Engineer: The target is a bacterial ASCH domain-containing protein: MQILHLTVKKKWFDMISSGEKTEEYREMKPYWRRRLDDLGTEYDAVKFRNGYRHDAPTVTVKLEGVFVGVGRKEWGAPNERVYILRLGEIYGASNKQAH

The starting nanobody, numbered sequentially along its chain, is: QVQLAESGGGLVQPGGSLRLSCSASGGTKYINAMGWYRQAPGKQRELVASIDFFNGDKTNYADSVKGRFTISRDNVEKRVYLEMNNLKPEDTAVYYCNAYRGITQYWGQGTQVTVSS

A model of the two together, with the target as the first chain:
Amino acid sequence: MQILHLTVKKKWFDMISSGEKTEEYREMKPYWRRRLDDLGTEYDAVKFRNGYRHDAPTVTVKLEGVFVGVGRKEWGAPNERVYILRLGEIYGASNKQAH
Amino acid sequence: QVQLAESGGGLVQPGGSLRLSCSASGGTKYINAMGWYRQAPGKQRELVASIDFFNGDKTNYADSVKGRFTISRDNVEKRVYLEMNNLKPEDTAVYYCNAYRGITQYWGQGTQVTVSS
């Protein structure tokens, strides 16, 4: 299983964890173009972290696909073409530091 | 490396029908759109039909084929079909399967469609 690791702010983390937000976005800059396009690696899931602490909460969700288009502004998409990570089934969560 | 394989071309009389198939292999999970282009001798390659997997399988057709051609996809595999009905001599061309993975386009080798008496 190939897992993409992303860190997101609490707002987006909570919406992903609840299943409300089913897309995540990355700008089409050289770093992401290489990882999502050029290298041919096809991730099966995304593990989202809420922050950079080693004990940060995580949620792992299925990656249904990676697309190119304009995302949803209410989910944090910029008003430009981006990589769109379509999220599926929530596989599991880790929450060691509840607030 | 995405690889595309077309099939279903051939010789048909005017008013006839053909069904083209294209299957994708090799890194297909991130294919976001597929479609068909055609090129007649001495002409530029032109879009015939496309299907956008991201936007609810939204289709797009060239004006010259609307109502006669239908693009569809397999529900499970990265495979598309072009149903061509009421074929005309001006539909004669090499038909190419096309796919987008990210912003990169991939092309098949082409299949000849000839509409002639």
């Amino acid at each position: 299983m190939q897992i993409l690791h992303l860190t997101v702010k609490k707002k987006w983390f909570d919406m992903i964890s609840s299943g409300e937000k089913t897309e995540e976005y990355r700008e089409m800059k050289p770093y992401w173009r290489r990882r999502l396009d050029d290298l041919g690696t096809e991730y099966d899931a995304v593990k989202f972290r809420n922050g950079y602490r080693h004990d940060a909460p995580t949620v792992t969700v299925k990656l249904e696909g990676v697309f190119v288009g304009v995302g949803r502004k209410e989910w944090g998409a910029p008003n430009e073409r981006v990589y769109i990570l379509r999220l599926g089934e929530i596989y599991g969560a880790s929450n060691k530091q509840a607030h | 490396q995405v690889q595309l394989a077309e099939s279903g071309g051939g010789l048909v009389q005017p008013g006839g029908s053909l069904r083209l198939s294209c299957s994708a292999s090799g890194g297909t999970k991130y294919i976001n759109a597929m479609g068909w282009y055609r090129q007649a001798p001495g002409k530029q390659r032109e879009l015939v039909a496309s299907i956008d997997f991201f936007n609810g399988d939204k289709t797009n057709y060239a004006d010259s084929v609307k109502g006669r051609f239908t693009i569809s996809r397999d529900n499970v595999e990265k495979r598309v079909y072009l149903e061509m009905n009421n074929l005309k001599p001006e539909d004669t061309a090499v038909y190419y399967c096309n796919a987008y993975r990210g912003i990169t386009q991939y092309w098949g080798q082409g299949t000849q469609v000839t509409v002639s008496s």

Analyst: All structures and binding changes here are computer predictions, not lab measurements.

Engineer: Suppose G102R is introduced into the binder's CDR3. What happens to binding?

Analyst: The starting design, our template, has no reliable predicted placement on the target, so Gly102 has no assignable contacts. Binding would probably weaken. Arginine adds bulk and charge where there was no side chain, but the placement stays uncertain and the cause is unclear.

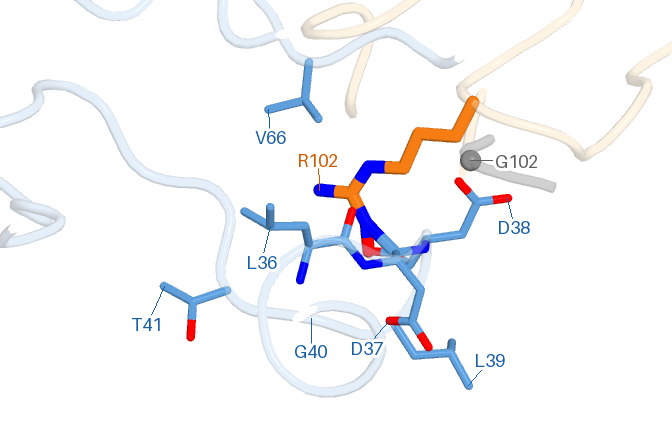
G102R near target Leu36, Asp37 and Val66, with the old side chain gray, the new one orange and target residues blue. Here and below, any dashes link polar atoms that lie close in one sampled model; only those that persist from model to model count as bonds in the text.

Engineer: How does G27D, in the binder's CDR1, look for binding?

Analyst: Gly27 has no known partner either. The prediction is poor: binding deteriorates. Aspartate adds negative charge and restricts the backbone, though no dependable contacts show whether either matters.

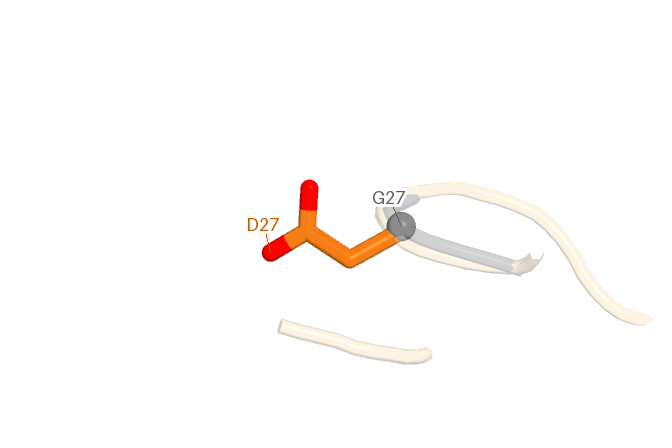
G27D, with the old binder laid onto the new pose and no target residue close enough to draw.

Engineer: True or false: K29S, also in CDR1, boosts predicted affinity.

Analyst: Lys29's contacts are unresolved. False; predicted affinity goes down. Serine gives up the lysine's reach and charge, either of which might be useful, but this complex is also uncertain.

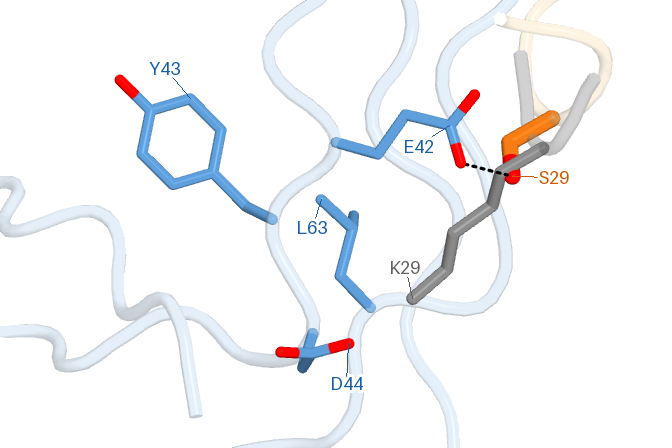
K29S beside target Glu42, Tyr43, Asp44 and Leu63.

Engineer: Does the Y30K+G102S variant, edited in CDR1 and CDR3, lose affinity?

Analyst: Neither original residue has an established contact. Yes, affinity is predicted to fall. The binder remains unsettled, and the effect of losing the aromatic ring can't be separated from that of adding serine.

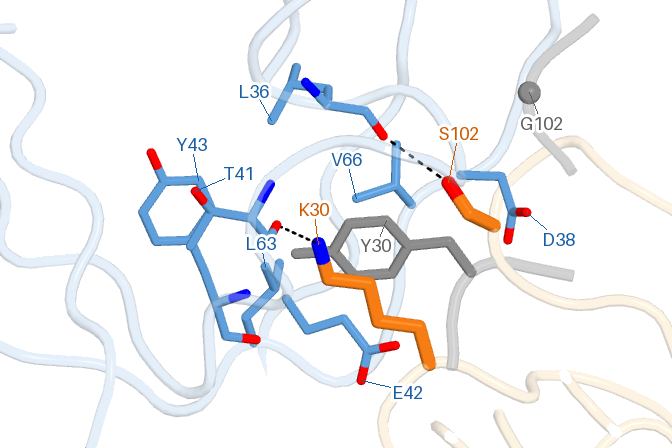
Y30K+G102S near target Leu36, Glu42, Tyr43 and Val66.

Engineer: Suppose we introduce N32E+R101S into those same loops. What happens?

Analyst: What Asn32 and Arg101 touch is unknown in this template. Binding would likely weaken. Both edits make the binder more negative, which might be unfavorable, but there are no trustworthy contacts to confirm that or single out either edit.

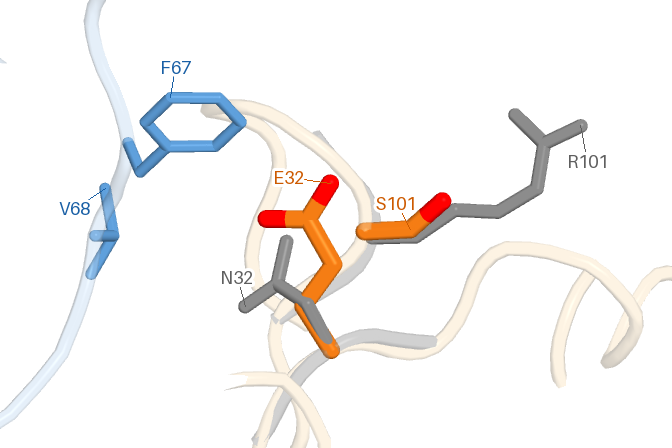
N32E+R101S near target Phe67 and Val68, with the old binder laid onto the new pose.

Engineer: How does F54W, in the binder's CDR2, look?

Analyst: Phe54 has no defined partner. It looks unfavorable, with weaker computed binding. The larger ring system might be harder to accommodate, although the complex is too uncertain to show a clash.

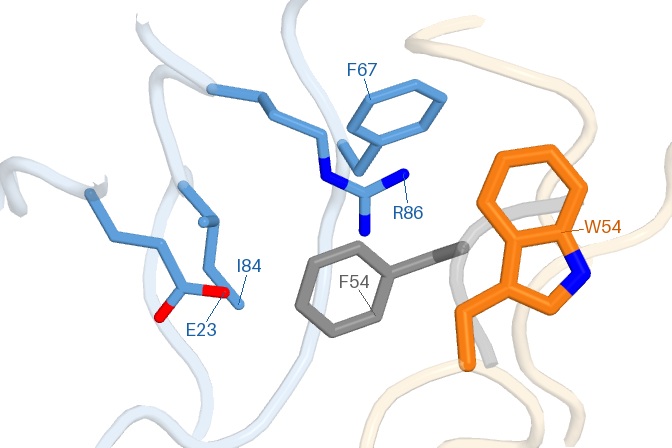
F54W near target Glu23, Phe67, Ile84 and Arg86.

Engineer: True or false: F53W+G102Y, in CDR2 and CDR3, raises affinity.

Analyst: Neither Phe53 nor Gly102 can be placed against the target. False; expected affinity drops. Extra aromatic bulk brings no settled binding position, and either edit could be responsible.

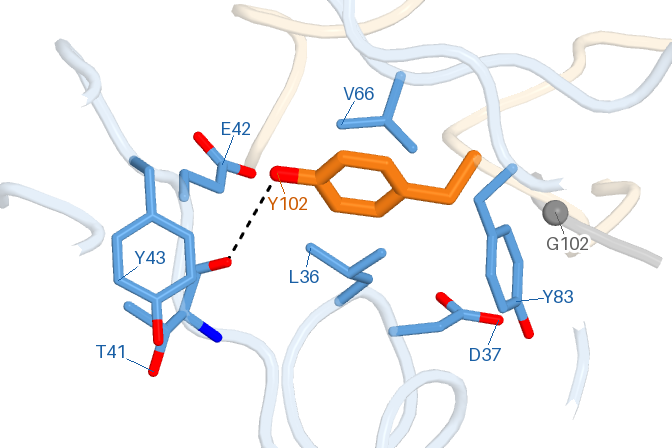
G102Y near target Leu36, Asp37, Val66 and Tyr83.

Engineer: Does F54H+I103V, again in CDR2 and CDR3, cost affinity?

Analyst: Contacts for Phe54 and Ile103 are undetermined. No, predicted affinity is roughly preserved, with the placement still in doubt. Histidine keeps a flat ring and valine a branched hydrocarbon, so both may be tolerated, or their effects may cancel. The template stays.

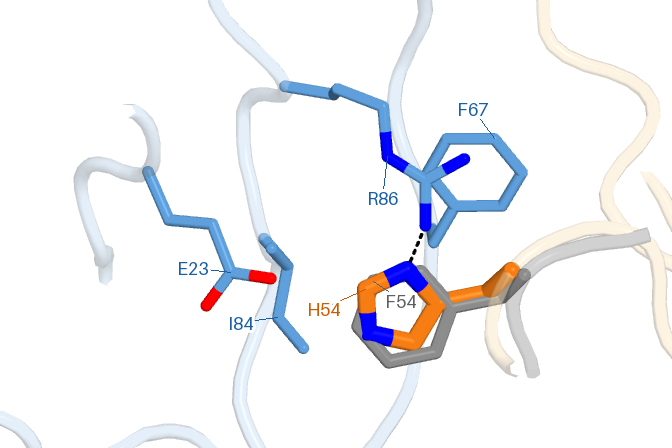
F54H near target Glu23, Phe67, Ile84 and Arg86.

Engineer: Suppose the binder takes F54R instead. What then?

Analyst: From the same unplaced Phe54, binding would probably decline. A long, charged side chain may suit this spot less than the ring does, but no reliable contacts back that up.

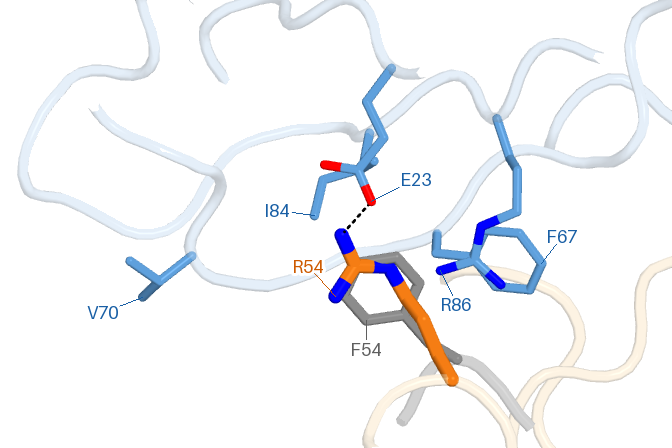
F54R near target Glu23, Phe67, Val70 and Arg86.

Engineer: How does Y30L look?

Analyst: The binder's Tyr30 still has no assigned partner. The outlook is poor, as modelled binding worsens. The complex remains ambiguous, but leucine lacks both the ring and the hydroxyl, suggesting that hydrophobicity alone isn't enough here.

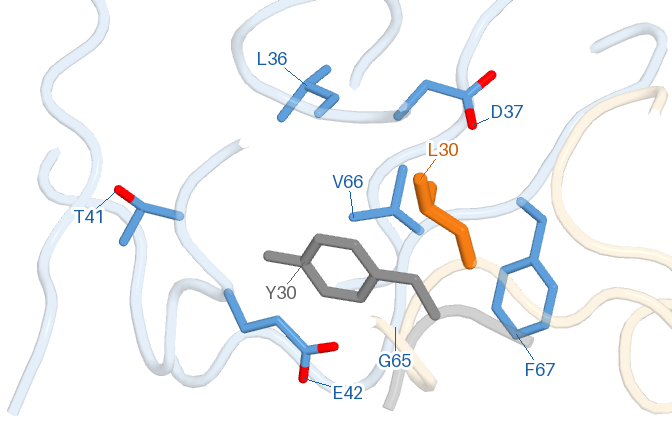
Y30L near target Glu42, Gly65, Val66 and Phe67.

Engineer: True or false: R101G improves affinity.

Analyst: The binder's Arg101 has no dependable contacts to go on. False; computed affinity decreases, again without a clear placement. Both variants lacking this arginine fare worse, hinting that its charge or length helps, though glycine may also loosen the loop.

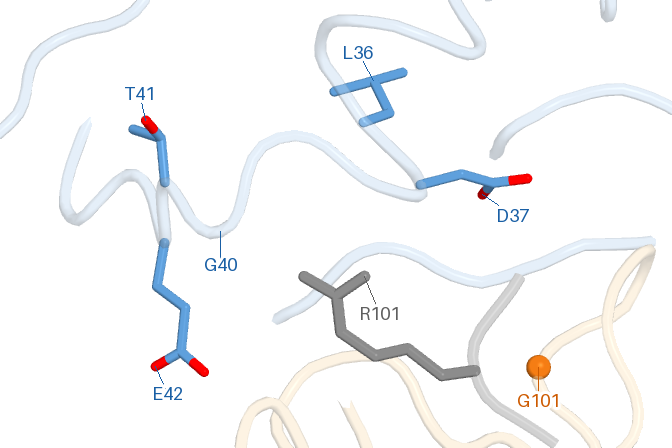
R101G near target Leu36, Asp37 and Glu42.

Engineer: Does K58T, in the binder's CDR2, lose affinity?

Analyst: Lys58 has no identifiable partner. No, it gains predicted affinity, and K58T becomes the template. Thr58 makes no consistent contact with the target, so contacts don't explain the gain. An indirect effect through loop shape or overall charge is possible.

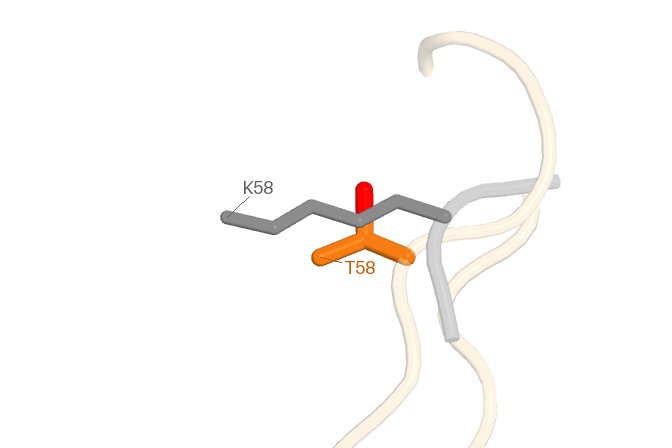
K58T, with no target residue close enough to draw.

Engineer: Suppose Y30Q is added to this template. What happens?

Analyst: The binder's Tyr30 now rests against target Glu42, Leu63 and Val66 and hydrogen-bonds to the backbone of Tyr43. Binding would probably weaken sharply. With glutamine, the binder no longer has a reliable placement. Tyrosine likely serves as an anchor by combining a broad ring with a hydrogen-bonding tip. Glutamine, leucine and lysine all lack that combination, and every variant carrying one fares worse.

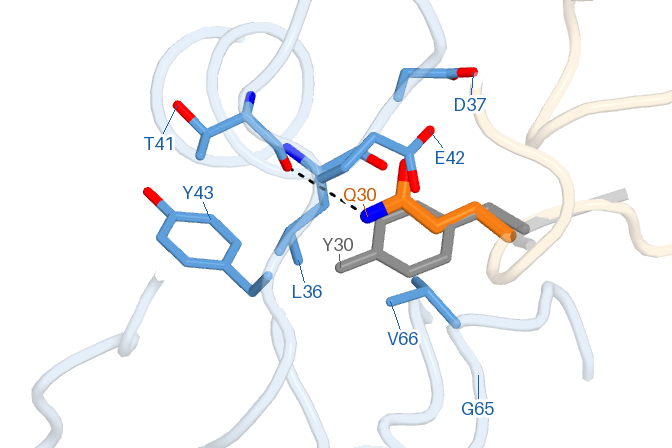
Y30Q near target Glu42, Tyr43, Gly65 and Val66.

Engineer: How does F54L+G102L look?

Analyst: The binder's Phe54 lies against target Phe67, Ile84 and Arg86, with a backbone hydrogen bond to Arg86. Its Gly102 only grazes target Asp37, Val68 and Tyr83. The pair looks very promising: predicted binding improves greatly, and both edits join the template.

Leu54 keeps the Phe67 contact and the backbone bond, while Leu102 nestles against target Leu36, Asp37, Val66, Phe67, Val68 and Tyr83. Binder Asn32 gains hydrogen bonds to the backbone of Val66 and Val68, and binder Arg101 forms a salt bridge with Asp37, although binder Ile103 loses its backbone bond to that aspartate.

Leucine at 102 plausibly fills a mostly hydrophobic patch that charged arginine, small serine and bulky tyrosine suit less well. But those were tried on the starting design, and neither leucine is tested alone, so the credit belongs to the pair.

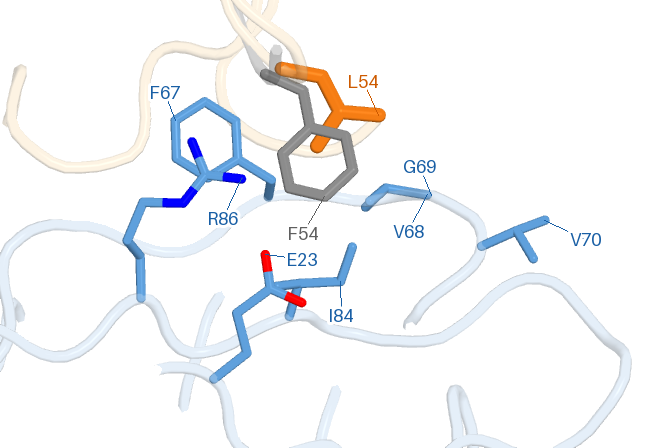
F54L near target Phe67, Val68, Ile84 and Arg86.

Engineer: True or false: N55R, in CDR2, boosts affinity.

Analyst: The binder's Asn55 just brushes target Arg86. True, predicted affinity goes up, and N55R enters the template. Arg55 forms a salt bridge with target Glu23 and a hydrogen bond to the backbone of Val70, which apparently outweigh the nearby positive charge of target Arg72.

Binder Phe53 also gains a backbone bond to Arg86, and Leu54 now touches Ile84. Meanwhile, binder Arg101 loses a hydrogen bond to the backbone of Asp37, and Leu102 loses contact with Leu36.

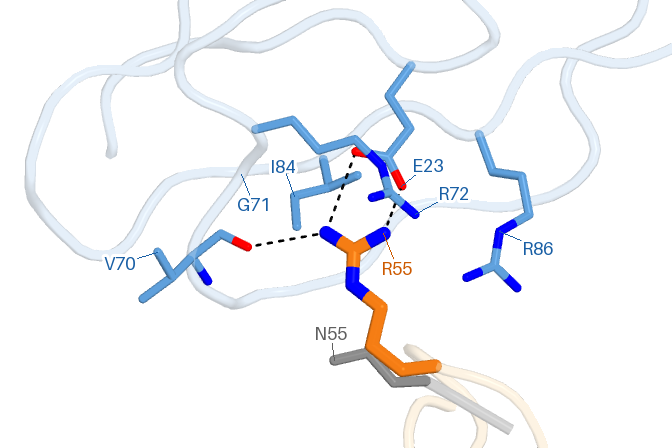
N55R near target Glu23, Val70, Arg72 and Arg86.

Engineer: Does G27N lose affinity?

Analyst: The binder's Gly27 makes only glancing contact with target Glu42. No, computed affinity holds about level, and the template is unchanged. Asn27 sits against Glu42, but binder Lys29 loses its contact with target Glu64, so the two may offset each other. The earlier aspartate might have been repelled by that acidic neighborhood, though its placement is uncertain.

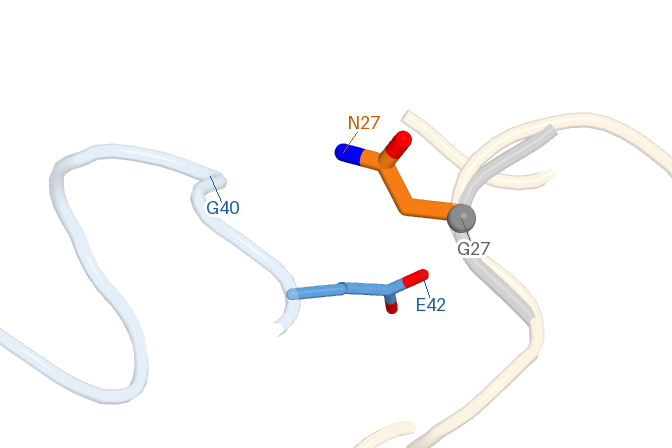
G27N beside target Gly40 and Glu42.

Engineer: Which design is best overall?

Analyst: The one carrying F54L+N55R+K58T+G102L, which has a confidently modelled interface and is predicted to bind far better than the start. Its sequence is: QVQLAESGGGLVQPGGSLRLSCSASGGTKYINAMGWYRQAPGKQRELVASIDFLRGDTTNYADSVKGRFTISRDNVEKRVYLEMNNLKPEDTAVYYCNAYRLITQYWGQGTQVTVSS

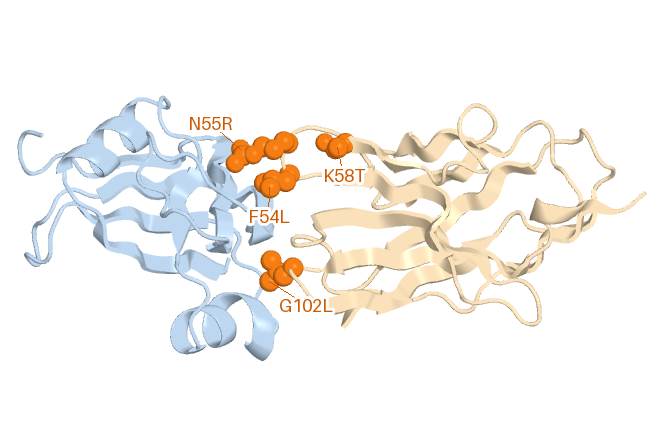
The final complex, with the target pale blue, the binder pale orange and side chains that differ from the start as orange spheres.

Engineer: What does this target want from a binder?

Analyst: The predictions favor covering the target's strand around Val66, Phe67 and Val68 with hydrophobic side chains. Binder Phe53 and Leu54 meet Phe67, Leu102 spans all three, and Ile103 touches Val68. They also favor hydrogen bonds to exposed target backbone: binder Asn32 reaches Val66 and Val68, Lys29 reaches Tyr43 and Leu63, and Tyr30 reaches Tyr43 while lying against Glu42, Gly65 and Val66.

Around that core, long, positive side chains suit the target's acidic residues. Binder Arg55 pairs with Glu23, Arg101 pairs with Asp37 and Glu42, and Lys29 lies along Glu42 and Glu64. Threonine is preferred to lysine at binder position 58, for reasons the contacts leave open.

Above all, the predictions discourage replacing the binder's Tyr30. More tentatively, since the evidence comes from poorly placed complexes, they disfavor shortening its Lys29 or Arg101, adding aspartate at 27, and putting tryptophan or arginine at 54 or arginine at 102.